User: A phenylalanine on a loop, with aspartate and leucine close by, marks this site on phosphinothricin acetyltransferase from Lactobacillaceae. How does an 81-residue minibinder meet it?

Target sequence: MLSFRPALRTDFERITTIYNQAIQHGNITADLVPETPQQRMVALEEHLDNFHYPLLVLVDDHEVIGYGYLSTYNIRPGYQQTAEVSYYLDMAYRGQGLGTKILRRLLAIAQDQGFDNLVATTFSVNTASNHLLLKHGFTLWGELPNIARNQHGDLLSQQLYGLYLK

Starting binder: MSRREITALKVKAYLDEVYPAVRGENDDLEELILDLYENIKLFFEAVENGASDEVKESYLNYIVQVAKKLAKDYKEWKARQ

Co-folded model of the target and the binder:
Amino acid sequence: MLSFRPALRTDFERITTIYNQAIQHGNITADLVPETPQQRMVALEEHLDNFHYPLLVLVDDHEVIGYGYLSTYNIRPGYQQTAEVSYYLDMAYRGQGLGTKILRRLLAIAQDQGFDNLVATTFSVNTASNHLLLKHGFTLWGELPNIARNQHGDLLSQQLYGLYLK
Amino acid sequence: MSRREITALKVKAYLDEVYPAVRGENDDLEELILDLYENIKLFFEAVENGASDEVKESYLNYIVQVAKKLAKDYKEWKARQ
Repeated sequence: MLSFRPALRTDFERITTIYNQAIQHGNITADLVPETPQQRMVALEEHLDNFHYPLLVLVDDHEVIGYGYLSTYNIRPGYQQTAEVSYYLDMAYRGQGLGTKILRRLLAIAQDQGFDNLVATTFSVNTASNHLLLKHGFTLWGELPNIARNQHGDLLSQQLYGLYLK
Repeated sequence: MSRREITALKVKAYLDEVYPAVRGENDDLEELILDLYENIKLFFEAVENGASDEVKESYLNYIVQVAKKLAKDYKEWKARQ
């Protein structure tokens, strides 16, 4: 049975395994070196037990298979109506519509929290994530060409997708 | 019984009331209901096992947030029936 719940500190073995798959992929994140569970937990600590910027796990029969969270877009108060969405799925579970489940749950929470809009940043070569965002009504608001390199030296362009919630 | 436990039981009573009408009829609402049942179970397991206030509050905050969304969406769905 699939279900969502808040992430606990004990989930970071699985969360980190999933994130390190994205690092190894090379076209999903700009982090280049696999992390320890402690490093990933420090990076996401503000989202633990956080009502407005929650970190959720997707669980299949007690196993964490994906996660996602809402962040501030920028700490300056003028941006407080805008949240950023981030999500990751264990690669063994891709191709089953589960990225859709994670994104839809985060959209529902963001709408209920009263955010005016969401943003998501991706690399242009991350076609799966880009198609998922477009499918859910995000549109491309900007692009930074050749702003990063993956671990193979390939240039990556960053794309900013946005969605109005109101 | 604590205030948190009372709140979780009130949400469960609401789910018991609305689930029969939603089951098999609206996949989005049913998904929220099933998540809530599971998280209520996890909350009471955390209470029984002496989990920290942080863990118990984390489950309860999620339960309340999702229940609020469910109640709003259920009302809108019923209005269209």

Model: The structures and all effects on binding come from computation, not from experiment. That phenylalanine is the target's F51, and the binder's third helix lies against it and against target P6 and L8. The binder's second helix meets the target's strand at F4 and offers acidic side chains to target K101, R104 and R105. Each trial is compared with the incumbent, the best design so far.

User: What does N61->Y do in the binder's third helix?

Model: It is predicted to weaken binding greatly. N61 rests against target F51, but the tyrosine variant cannot be placed on the target with confidence. The rigid ring may be hard to fit beside the loop. The starting design remains the incumbent.

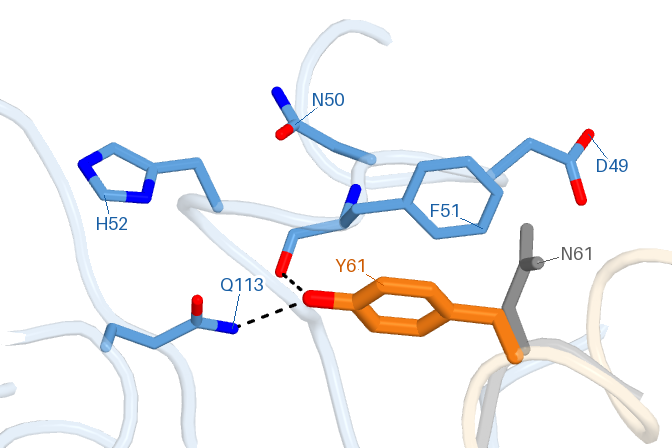
Binder N61->Y near target D49, N50 and F51, with the old side chain gray, the new one orange and target residues blue. The close-ups each come from a single predicted structure, whose polar contacts are dashed; only those that persist from model to model count as bonds in the text.

User: And N39->V, in the second helix?

Model: A large predicted loss, so N39 stays. Its amide hydrogen-bonds to the backbone of target F4, which valine's side chain cannot do. That is a plausible cause, though the variant yields no reliable complex to inspect.

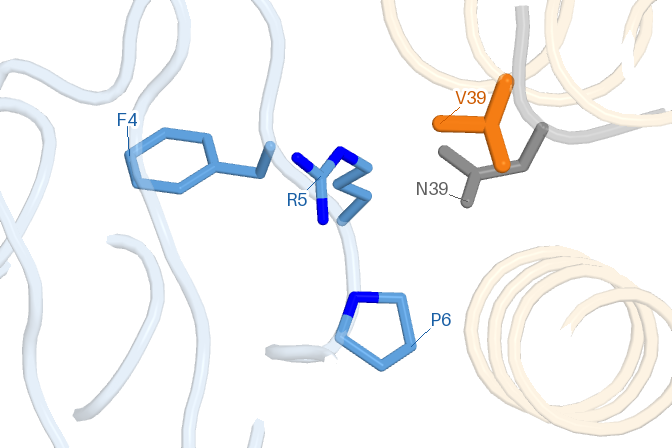
Binder N39->V beside target F4, R5 and P6.

User: What about D35->E on the same helix?

Model: Predicted binding is essentially unchanged. Like aspartate, glutamate touches target F4, hydrogen-bonds to its backbone and forms a salt bridge with target R105, which may explain the tolerance. Contact with target S3 goes, as does binder D28's bridge to target R104, while binder Y62 picks up target R5. The incumbent keeps D35.

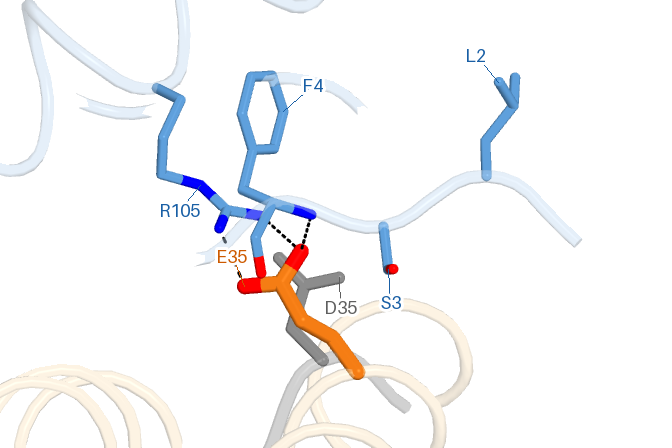
Binder D35->E with target S3, F4 and R105.

User: How does Q65->H fare in the third helix?

Model: It is predicted to be tolerated, without a gain. Histidine lies against target F51 as glutamine does, so one polar side chain seems to stand in for another. The incumbent is unchanged.

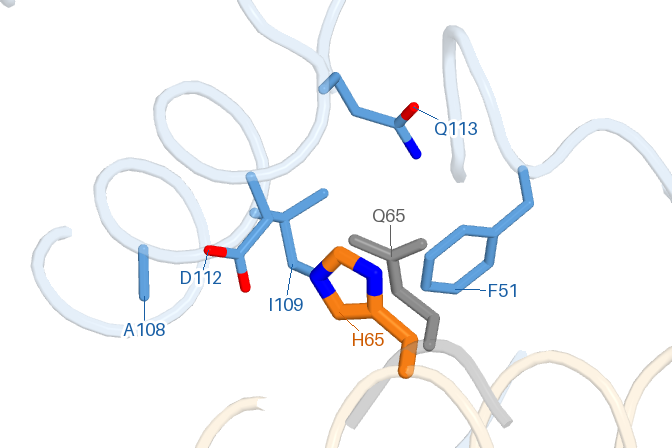
Binder Q65->H among target F51, I109 and D112.

User: And Q65->M?

Model: This replacement is predicted to strengthen binding greatly. Where glutamine touches target F51, methionine reaches I109 on the target's helix. A flexible, nonpolar chain probably suits that hydrophobic surface better than glutamine or histidine does. M65 is carried forward.

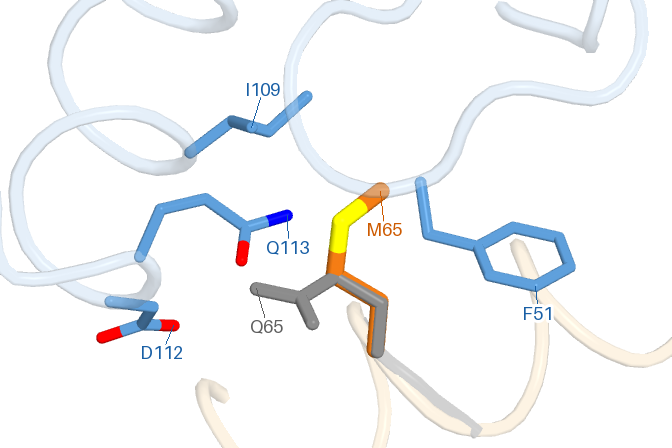
Binder Q65->M with target F51, I109 and Q113.

User: What happens with D35->F in the second helix?

Model: It is expected to hurt badly, and D35 stays. No dependable binding arrangement emerges. Phenylalanine can supply neither aspartate's hydrogen bond to the target F4 backbone nor its salt bridge to target R105. Since glutamate preserves both and is tolerated, the carboxylate appears to matter.

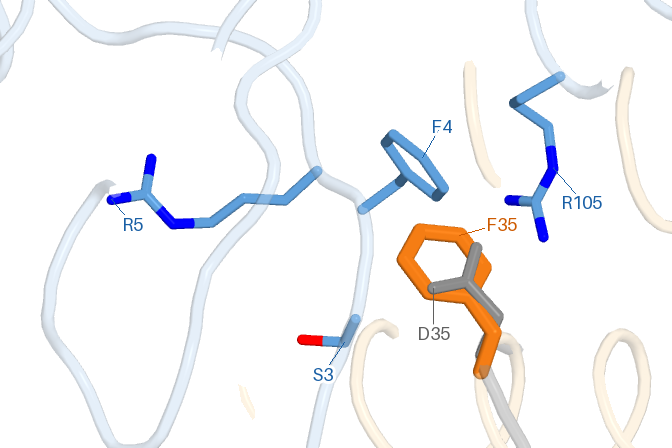
Binder D35->F, laid onto the earlier design's pose, near target S3, F4 and R105.

User: Suppose S58->H and Y62->W are made together in the third helix?

Model: Predicted binding is sharply reduced. In the incumbent, S58 sits against target P6, while Y62 contacts target F4, P6 and L56 and hydrogen-bonds to target R105. With both enlarged, the binder's placement becomes uncertain. Crowding or loss of the tyrosine hydroxyl could be responsible, but neither replacement can be blamed alone. Neither is kept.

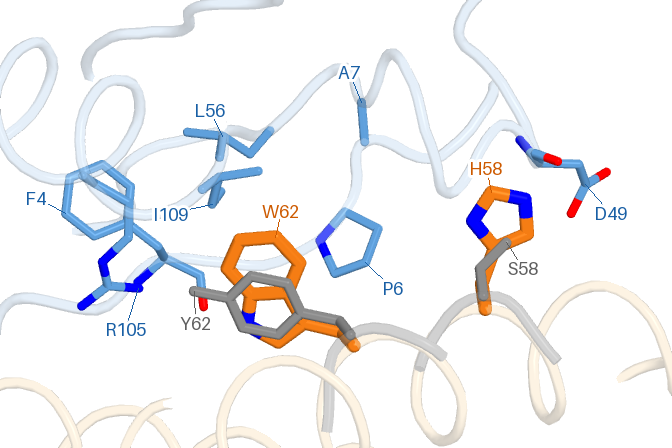
Binder S58->H and Y62->W around target F4, P6, L56 and R105.

User: What about E57->R with K68->R, also in the third helix?

Model: Together they give a large predicted gain. E57 only grazes target D49 and F51, and K68 has no stable partner. Now R57 forms a salt bridge with target D49, and R68 forms one with target D112 while lying against F51. Between them, binder N61 gains a hydrogen bond to target D49, and binder V64 and M65 meet target F51. Matching charges at both ends may seat this stretch of helix, though the credit cannot be divided. Both arginines enter the incumbent.

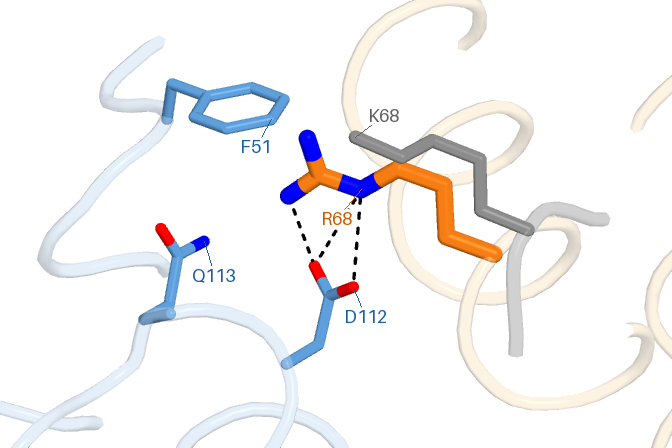
Binder K68->R beside target F51, D112 and Q113.

User: In that setting, what does M65->Q do?

Model: It is predicted to weaken binding. M65 now nestles among target F51, P54 and I109. Glutamine retains F51 and I109 and adds a hydrogen bond to the F51 backbone, but gives up P54, and binder V64 and R68 both lose contact with target F51. The polar bond apparently does not repay the lost packing, so M65 stays.

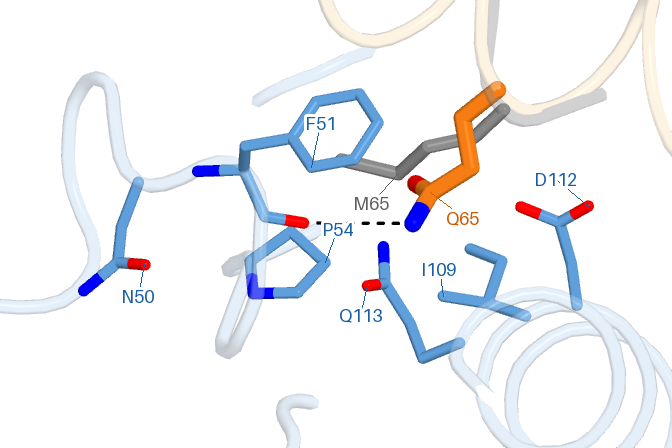
Binder M65->Q among target F51, P54 and I109.

User: And E31->N in the second helix?

Model: Predicted binding is about the same. E31 forms salt bridges with target K101 and R105, whereas asparagine only brushes R105. Those bridges seem to add little, perhaps because water competes for the charges. The incumbent retains E31.

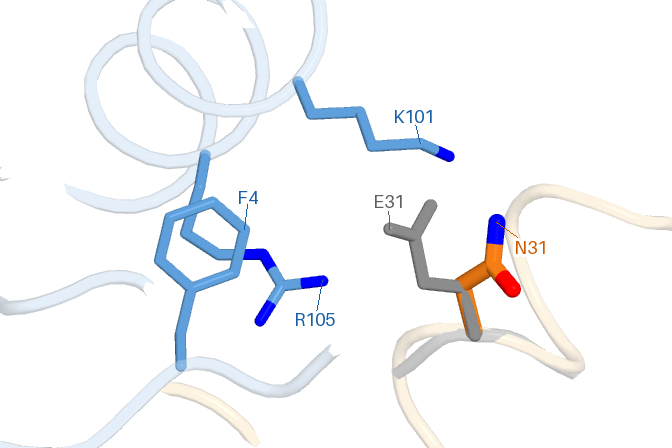
Binder E31->N near target K101 and R105.

User: How about L32->I in the second helix together with R57->K in the third?

Model: The pair is predicted to be very damaging and is not carried forward. L32 leans on target R105, which isoleucine scarcely reaches. Lysine preserves the salt bridge to target D49, but binder V64 loses target F51. These modest shifts do not fully explain so large a loss, and the two replacements are not tested apart.

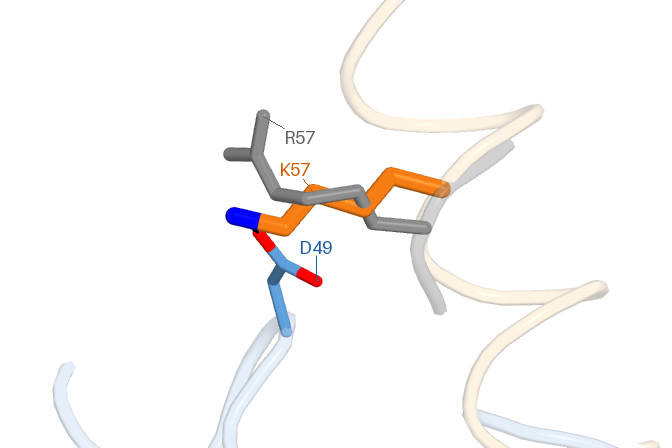
Binder R57->K beside target D49.

User: What does K69->I do in the third helix?

Model: It is expected to help. Lysine touches target A108 and hydrogen-bonds to target Q111. Isoleucine gives up that bond but spreads across target A108, I109 and D112, probably extending the nonpolar patch beside binder M65. I69 joins the incumbent.

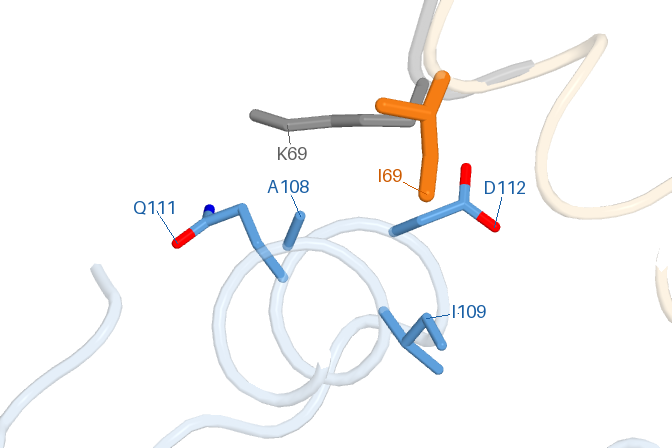
Binder K69->I with target A108, I109, Q111 and D112.

User: And E38->H in the second helix?

Model: There is no real predicted change. Either side chain only skims target S3, suggesting a peripheral position where charge and shape matter little. E38 stays.

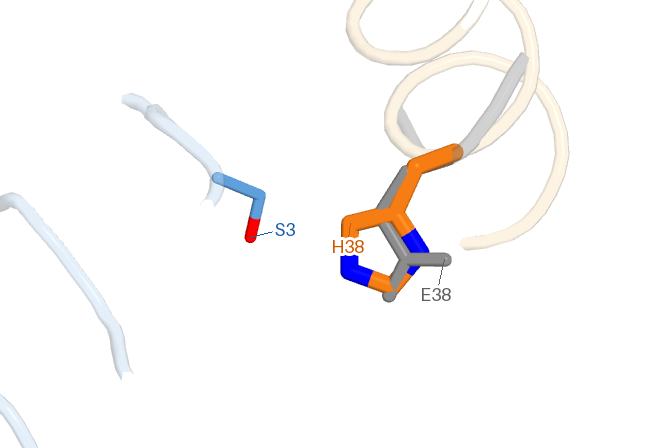
Binder E38->H near target S3.

User: What about N61->M in the third helix?

Model: It is predicted to be tolerated, and the incumbent stands. Asparagine touches target F51 and hydrogen-bonds to target D49. Methionine trades that bond for packing along target D49, N50 and F51, seemingly an even exchange. Its flexibility may let it fit where tyrosine does not.

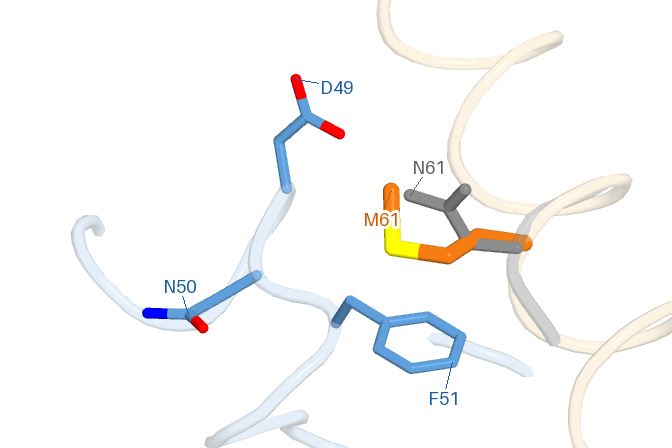
Binder N61->M alongside target D49, N50 and F51.

User: How does L42->P fare in the second helix?

Model: Predicted binding is roughly unchanged. Leucine hardly reaches target R5, and proline makes no lasting contact, while binder E38 settles against target S3 and binder E54 against target L48. Proline generally destabilizes helices, so a neutral binding prediction is no assurance about folding. L42 is retained.

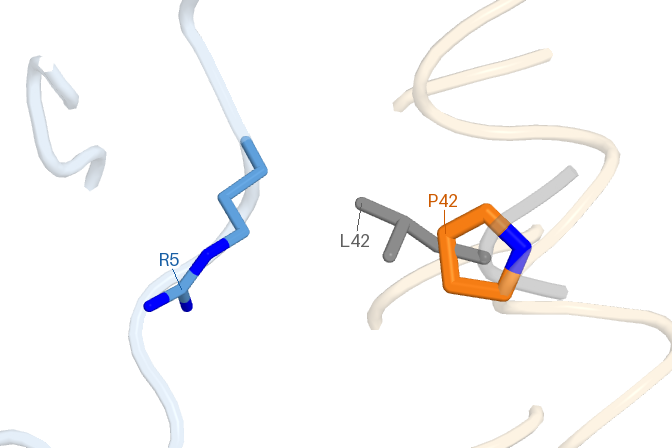
Binder L42->P near target R5.

User: Which design is best overall?

Model: The one carrying E57->R, Q65->M, K68->R and K69->I, whose predicted binding is greatly improved over the start and whose interface is modelled with confidence.

Its sequence: MSRREITALKVKAYLDEVYPAVRGENDDLEELILDLYENIKLFFEAVENGASDEVKRSYLNYIVMVARILAKDYKEWKARQ

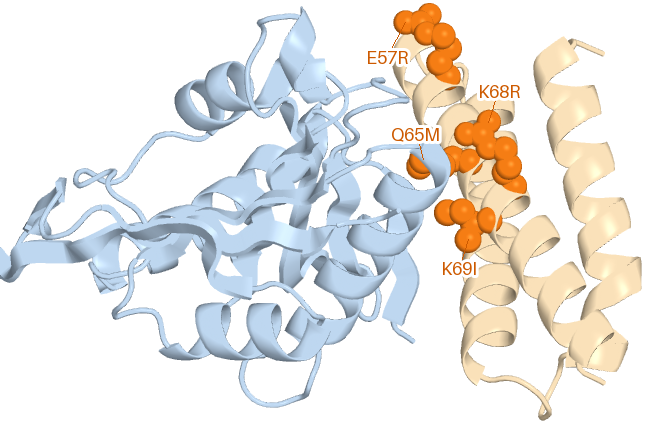
The whole final complex, with the target pale blue, the binder pale orange and side chains that differ from the start as orange spheres.

User: So what does this target want from a binder?

Model: Along the second helix, the predictions favor polar groups that bond to the backbone of target F4: an amide at binder position 39, and a carboxylate at 35 that also pairs with target R105. On the third helix, they favor keeping the small S58 and aromatic Y62 against target P6. They also favor nonpolar side chains at binder 65 and 69, with methionine against target F51, P54 and I109 and isoleucine over target A108 and I109. Arginines at binder 57 and 68, supported as a pair, complement target D49 and D112.

Binder positions 31, 38 and 42 tolerate the replacements tried, and 61 accepts asparagine or methionine. The predictions argue against tyrosine at 61, nonpolar replacements at 35 or 39, a polar side chain at 65, enlarging 58 and 62 together, and combining L32->I with R57->K.